# Tuning a nanobody against a Sphingomonadaceae HEAT repeat protein

The surface covered by this nanobody was a mostly helical patch on a HEAT repeat protein from Sphingomonadaceae, with aromatic and small hydrophobic side chains set among several acidic ones. All the structures and outcomes here came from computation, and none was checked at the bench.

Target sequence: MFEDEIVEKLRRLEVTDCHQERNSLALELSDTKDPRLFDSLVRLIQRPELLNNRGTLLYCLENYDCSSIVDLLVHLVETGNFEVSAAAEIILDEQRLRQP

Starting nanobody: EVQLVESGGGVVQPGGSLRLSCAASGFTFSLFTMYWYRQAAGIERELIASITMGGKTNYVKSVKGRFTISRDNSENTMYLQMNSLRAEDTGLYYCAKLTREALRNLLNGEPPLYYWGQGTLVTVSS

The predicted pose of the binder on its target:
Amino acid sequence: MFEDEIVEKLRRLEVTDCHQERNSLALELSDTKDPRLFDSLVRLIQRPELLNNRGTLLYCLENYDCSSIVDLLVHLVETGNFEVSAAAEIILDEQRLRQP
Amino acid sequence: EVQLVESGGGVVQPGGSLRLSCAASGFTFSLFTMYWYRQAAGIERELIASITMGGKTNYVKSVKGRFTISRDNSENTMYLQMNSLRAEDTGLYYCAKLTREALRNLLNGEPPLYYWGQGTLVTVSS
Repeated sequence: MFEDEIVEKLRRLEVTDCHQERNSLALELSDTKDPRLFDSLVRLIQRPELLNNRGTLLYCLENYDCSSIVDLLVHLVETGNFEVSAAAEIILDEQRLRQP
Repeated sequence: EVQLVESGGGVVQPGGSLRLSCAASGFTFSLFTMYWYRQAAGIERELIASITMGGKTNYVKSVKGRFTISRDNSENTMYLQMNSLRAEDTGLYYCAKLTREALRNLLNGEPPLYYWGQGTLVTVSS
């Protein structure tokens, strides 16, 4: 994927109001492992209007170091639906972000 | 390896009580939502209660007010206090933890994958 394609898809990801398009863009961008996607994903999972449509976005976060967002992930475990809560739990465990 | 071991099942009369335990090992117990399922003969396993890492509980309607889920993170153990037991509560009771693969299955519209214990039998009979 070319640089100008990545930039346009990152822009579209942030503005689309279609859950299917947002999820598809996130998955495509996740395959590139572009570090700019991390910041976009963190903003998107905090949007109130997305609520139960954040599962794919959290799945994409697995590819990134989430050590800077531990408090957000803990919040999502407690407040998310089954998919969002499960995804946040898995990230915390796999990346060892809440060690005893 | 993840291991879940249920205990505390038995035979009780209607209106009686039992306390089930789930001893967990092989993962950081305090990070995960834990689940109780039950399975009556000829029926699929059904979720009956859950408890999050922060202690938030959820119950299905048929057990709410009669069953209490709890956890002790220092002992890696989850509990189910069952009061006012009824004949329809008879079945195998399982504790469960989501697998790493459960997220992928949920996103694909497939049933979640769990680690399960062996189950503990609860029989409510007069």

Numbering runs sequentially along each chain rather than following an antibody scheme. Every mutation was in the binder, and each mutant was built on and compared with the current lead, initially the starting nanobody.

## 1. L103W/L107Q/P112W

In CDR3, L103 lay against target Y59 and A87, L107 against target G55, T56 and Y59, and P112 against target F82. Predicted binding with L103W/L107Q/P112W worsened. The mutant could not be placed reliably. Two tryptophans may have crowded the interface, though no single mutation could be blamed.

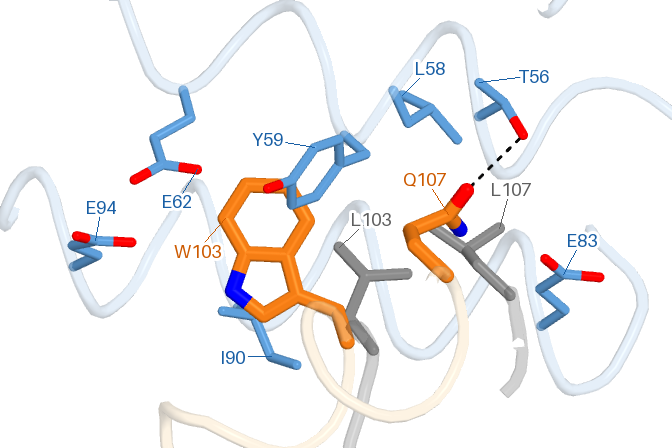
L103W and L107Q near target T56, Y59 and I90, with old side chains gray, new ones orange and target residues blue. Dashes in these pictures mark polar contacts in a single prediction; a bond that most other predictions lack is treated as absent in the text.

## 2. R100M/Y114L

R100 in CDR3 formed a salt bridge with target E94, while Y114 only grazed target F82. Our calculations indicated that R100M/Y114L disfavored complex formation. No dependable structure emerged. Methionine cannot pair with an acid as arginine does, which offered one explanation, but losing the tyrosine may also have mattered.

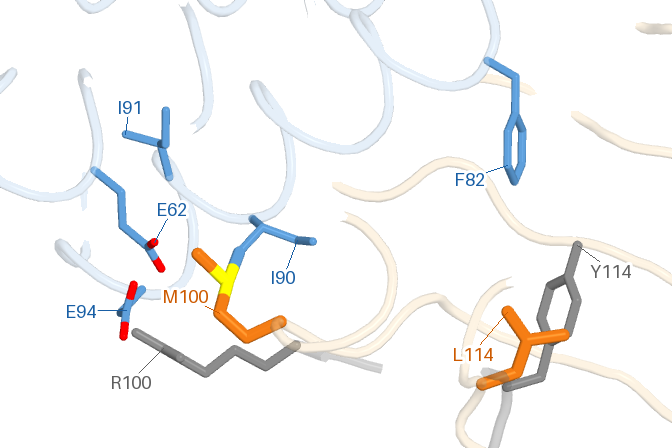
R100M and Y114L with target E62, F82 and E94.

## 3. F32N/L98V

F32 in CDR1 rested on target E89 and D93, and L98 in CDR3 on target F82 and A86. What F32N/L98V did, basically, was reduce predicted binding. The new contacts were uncertain, but both replacements were smaller, so poorer packing was plausible.

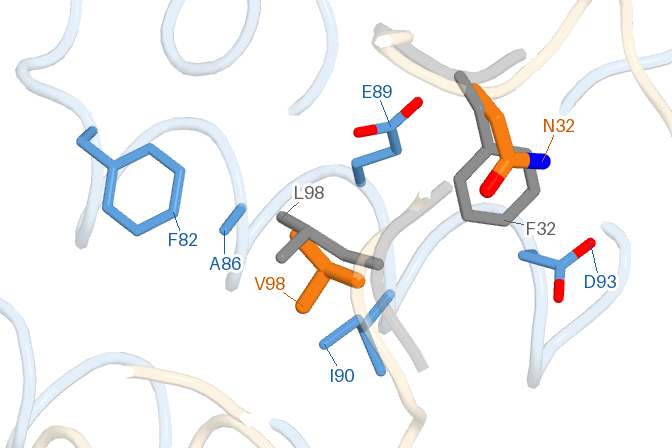
F32N and L98V with target F82, A86, E89 and D93.

## 4. L106D/L107H

L106 touched target F82 and E83, while its CDR3 neighbor L107 covered target G55, T56 and Y59. The L106D/L107H mutant was expected to bind less tightly than the current lead. Its geometry was unresolved, although an aspartate beside target E83 would probably be repelled.

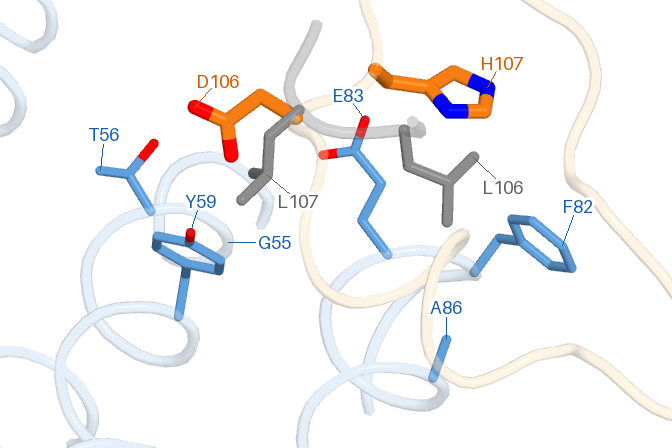
L106D and L107H, laid onto the earlier design's pose, near target Y59, F82 and E83.

## 5. L31I/G54D

L31 in CDR1 contacted target D93 and R98, and the backbone of G54 in CDR2 hydrogen-bonded to target E78. As a variant of the current lead, L31I/G54D was a weaker binder in the calculations. There was no trustworthy pose to inspect. One suspect was again an acid placed next to an acid, this time at the cost of a flexible glycine.

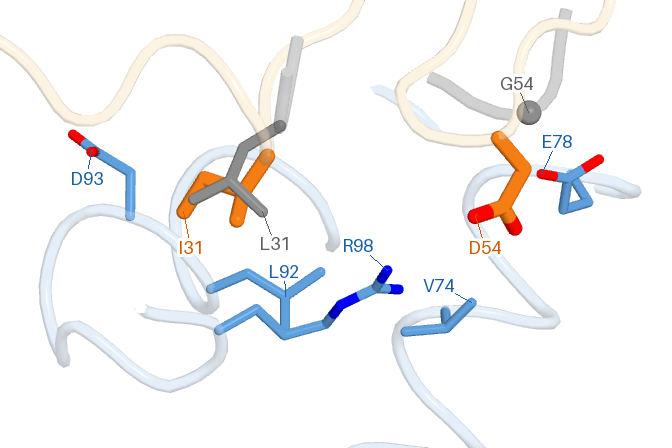
L31I and G54D with target E78, D93 and R98.

## 6. L31V/R100K/L106S

L31 sat on target D93 and R98, R100 paired with target E94, and L106 met target F82 and E83. The predicted outcome for L31V/R100K/L106S was essentially no change in affinity, so the current lead stayed.

V31 added contact with target L92, K100 kept the salt bridge, and S106 hydrogen-bonded to target E83. Elsewhere, binder T28 gained hydrogen bonds to target D93, while binder T28, Y35 and L98 lost some packing. The gains and losses may have cancelled.

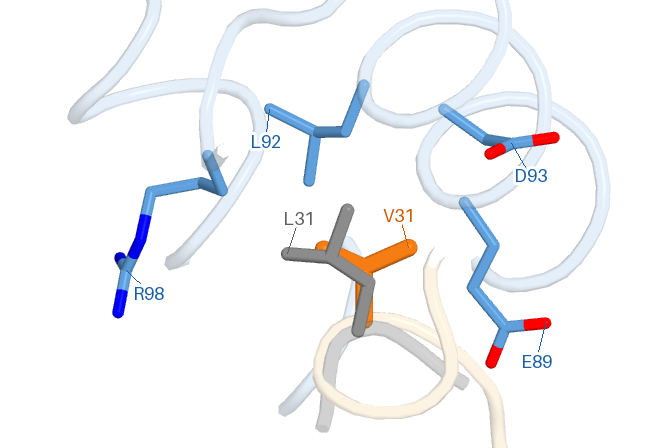
L31V with target L92, D93 and R98.

## 7. M53H/L98F/L103I

M53 in CDR2 leaned on target V77 and R98, L98 on target F82 and A86, and L103 on target Y59 and A87. Modelled binding with M53H/L98F/L103I got worse. No convincing arrangement was found. Reshaping these hydrophobic side chains all at once may have spoiled the fit.

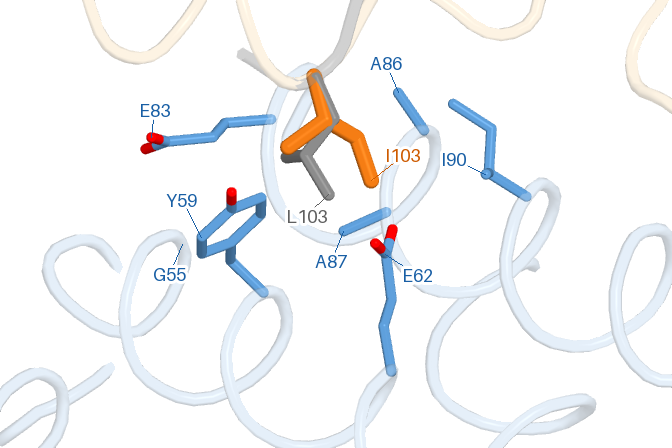
L103I with target Y59, A87 and I90.

## 8. L107T/P112S

L107 reached target G55, T56 and Y59, and P112 lay against target F82. Our calculations indicated that L107T/P112S made complex formation less favorable. The new contacts could not be read with confidence, but serine would supply neither proline's nonpolar ring nor its restraint on the loop, a possible cause.

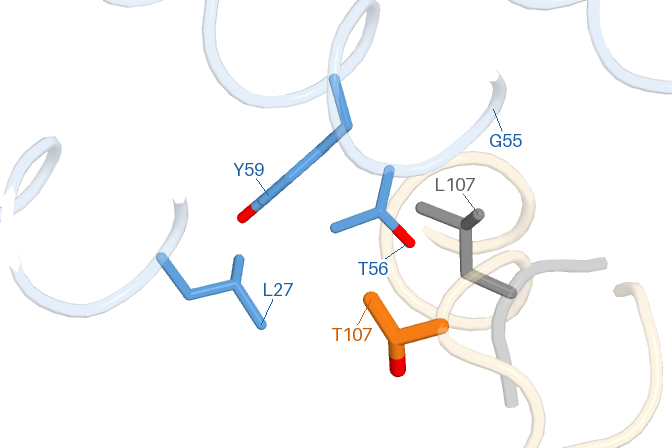
L107T with target G55, T56 and Y59.

## 9. F32R/L106M

F32 packed against target E89 and D93, and L106 against target F82 and E83. What F32R/L106M did was leave predicted binding about where it was, and it was not carried forward.

Both replacements kept those neighbors, and R32 added a salt bridge to target D93. Binder R100 switched its salt bridge from target E94 to E62, while binder T52 lost its hydrogen bond to target E78. This looked like a trade of comparable interactions.

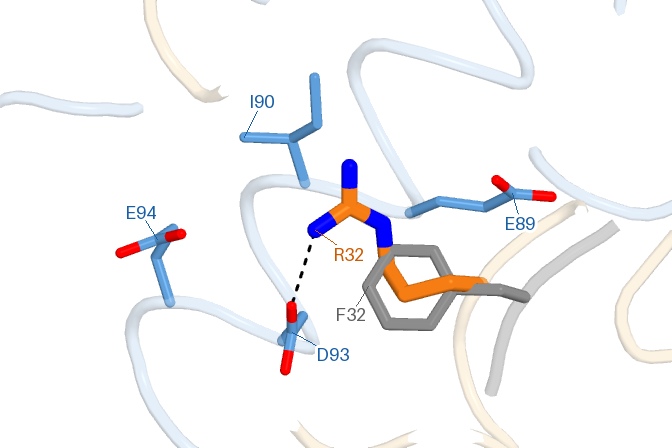
F32R with target E89, D93 and E94.

## 10. R104G/L107A

R104 in CDR3 had no consistent contact with the target, whereas L107 touched target G55, T56 and Y59. The R104G/L107A mutant was expected to bind more tightly, and it became the current lead.

A107 retained only target Y59, which G104 just brushed, and the binder shifted. Binder L31 gained a backbone hydrogen bond to target R98 and packing against target P100, while the salt bridge from binder R100 moved to target D93. Binder M53 and L98 gave up some packing. Smaller side chains perhaps let the nanobody settle better overall, though neither mutation was tested alone.

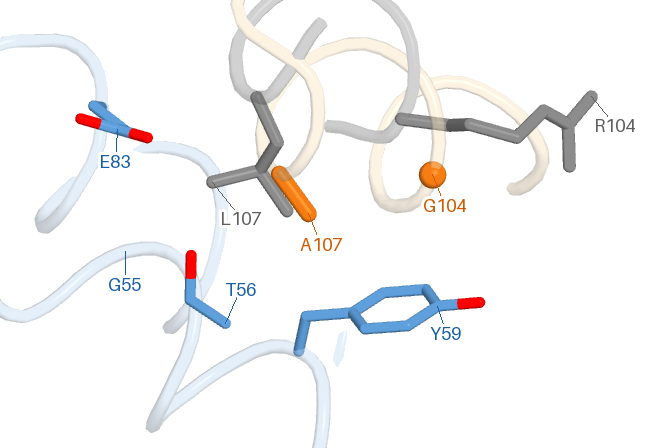
R104G and L107A with target G55, T56 and Y59.

## 11. K56R/R100K

K56 in CDR2 hydrogen-bonded to the backbone of target E78. R100 paired with target D93 but also sat near the positively charged target R96. As a variant of the current lead, K56R/R100K was a stronger predicted binder and took its place.

R56 hydrogen-bonded to the backbone of target V77, E78 and G80 and packed along target E78 and T79, while K100 rested on target E94. Arginine's ability to reach several carbonyls may have helped, as may reduced repulsion at position 100.

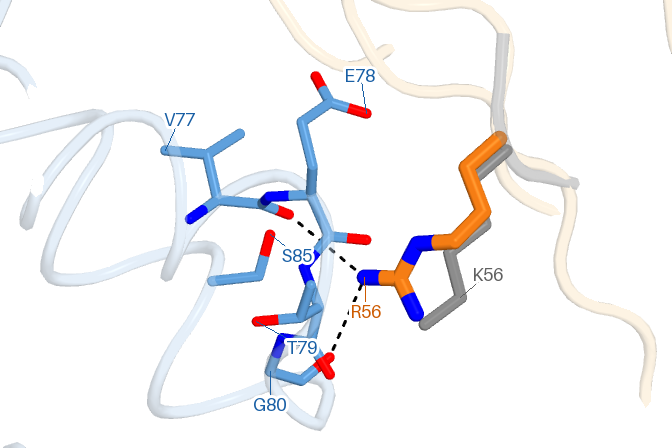
K56R with target V77, E78, T79 and G80.

## 12. M53Y/G104V/L106V

M53 now contacted target R98, G104 skimmed target Y59, and L106 lay on target F82 and E83. The predicted outcome for M53Y/G104V/L106V was a large loss of affinity. Without a reliable complex, the cause stayed open. Branched valines might have strained CDR3, or tyrosine might have been too bulky in CDR2.

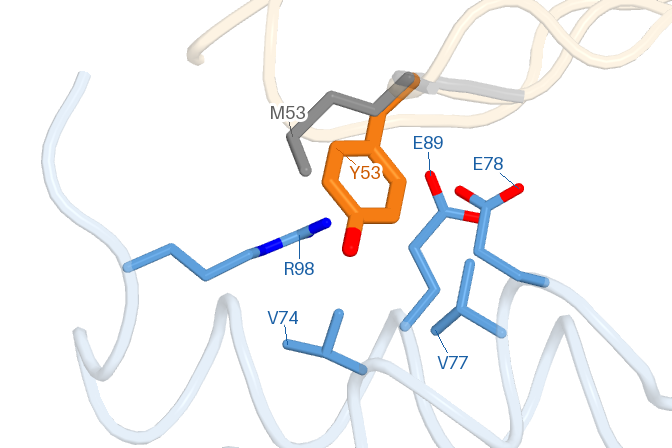
M53Y with target V74, V77 and R98.

## 13. F32Y/T33A

F32 lay over target E89 and D93, and T33 hydrogen-bonded to target E89 through both backbone and side chain. Computed binding with F32Y/T33A worsened sharply. The mutant had no well-defined pose. Alanine may have filled too little space, or the tyrosine hydroxyl may have fitted poorly.

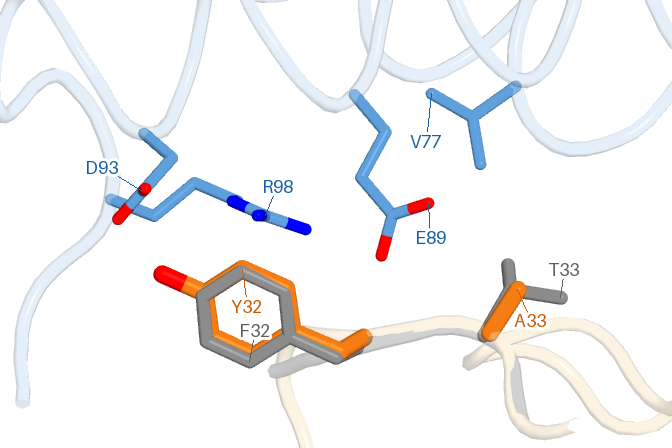
F32Y and T33A with target V77, E89 and D93.

## 14. F32R/K100R

F32 still touched target E89 and D93, and K100 touched target E94. Our calculations indicated that F32R/K100R disfavored complex formation.

R32 formed salt bridges with both target E89 and D93, R100 stayed against target E94, and binder M53 regained target V77. However, binder L31 lost its backbone hydrogen bond to target R98. Charged groups pay a price for shedding water, so the new pairs may not have covered that loss.

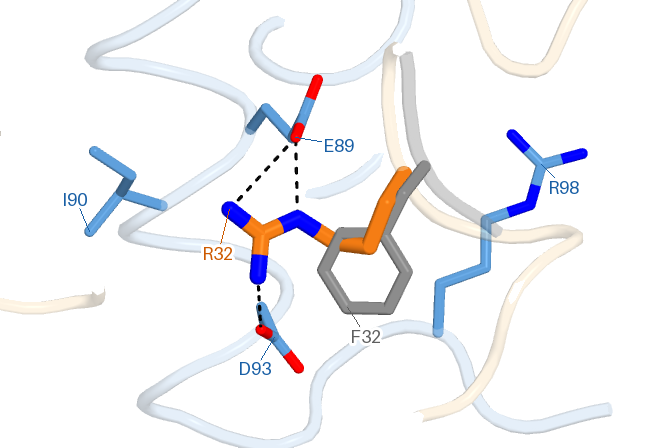
F32R with target E89, D93 and R98.

## 15. S30T/Y114A

S30 in CDR1 made only glancing contact with target P100, as did Y114 with target F82. What S30T/Y114A did, basically, was cut predicted binding by a lot.

Neither new residue held a steady contact, and binder L47 picked up target F82. These small changes did not explain the drop. Since the Y114L mutant also fared worse, the tyrosine might have supported the shape of CDR3.

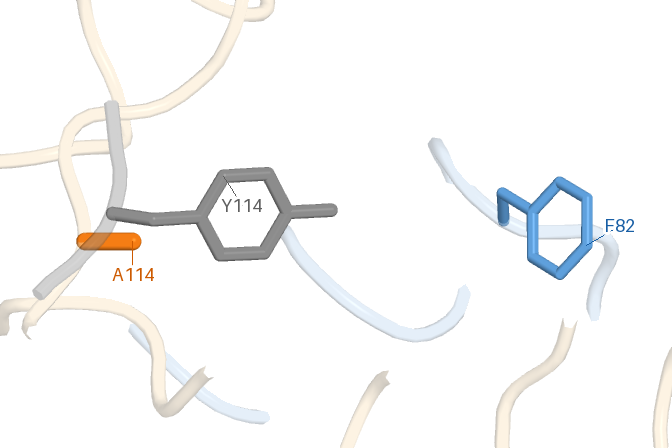
Y114A with target F82.

## 16. T33I/A102S/L106M

T33 hydrogen-bonded to target E89, A102 in CDR3 lightly touched target I90, and L106 met target F82 and E83. The T33I/A102S/L106M mutant was predicted to bind more tightly than the current lead, and it was kept.

I33 preserved the backbone hydrogen bond and packed against target V77, S85 and E89. M106 contacted target E83 and A86, while S102 remained marginal. Added packing at position 33 plausibly outweighed the lost hydroxyl, but the credit belonged to the three mutations together.

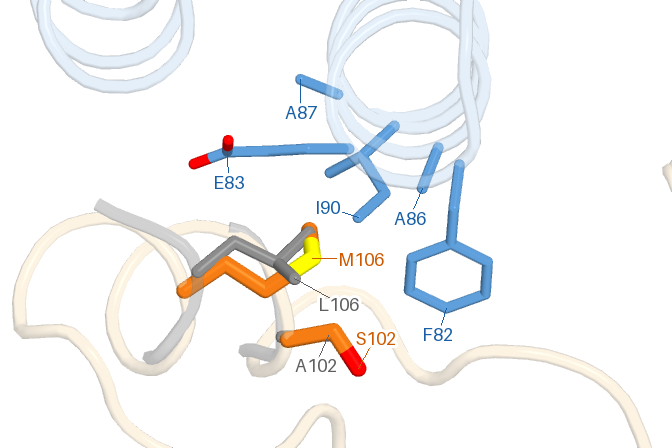
A102S and L106M with target E83, A86 and I90.

## 17. L31W/L103H

L31 ran along target R98, Q99 and P100, with a backbone hydrogen bond to the first. L103 nestled among target Y59, E62, A87 and I90. For L31W/L103H, the prediction was a large loss of affinity.

W31 kept only packing against target R98, and binder T28 and M53 lost target P100 and V74, respectively. H103 hydrogen-bonded to target E62 and the backbone of target Y59. Those bonds apparently could not offset a loosened CDR1 or the cost of burying a polar ring.

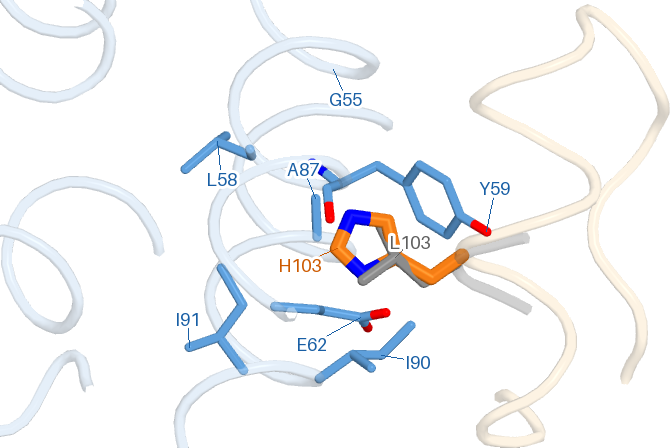
L103H with target Y59, E62, A87 and I90.

## What this target wants from a binder

The best design was mutant 16, carrying T33I/K56R/R100K/A102S/R104G/L106M/L107A. It was predicted to bind far better than the start, with moderate confidence in its modelled interface.

Final nanobody: EVQLVESGGGVVQPGGSLRLSCAASGFTFSLFIMYWYRQAAGIERELIASITMGGRTNYVKSVKGRFTISRDNSENTMYLQMNSLRAEDTGLYYCAKLTKESLGNMANGEPPLYYWGQGTLVTVSS

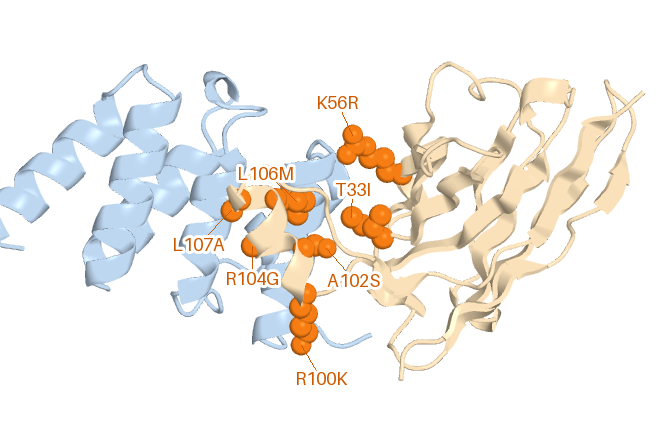
The final complex, with the target pale blue, the binder pale orange and side chains that differ from the start as orange spheres.

In CDR1, the predictions favored hydrophobic L31, F32 and I33, with backbone hydrogen bonds to target R98 and E89. In CDR2, they favored T52 and G54 bonding to target E78, M53 against target V74 and V77, and an arginine at 56 to reach the target backbone.

In CDR3, the preferred combination was leucines at 98 and 103 and methionine at 106 over the patch around target Y59, A86 and A87, small residues at 104 and 107, and lysine at 100 beside target D93 and E94. Binder Y35 and P112 covered target F82.

Because mutations always came in groups, the cautions were tentative. The predictions went against acids facing target E78 or E83, bulky rings at binder positions 31, 53 and 103, and replacing binder P112 or Y114. Extra salt bridges from position 32 brought no predicted gain in either mutant that had them, so the results favored good fit and backbone hydrogen bonds over simply adding positive charge to meet an acidic surface.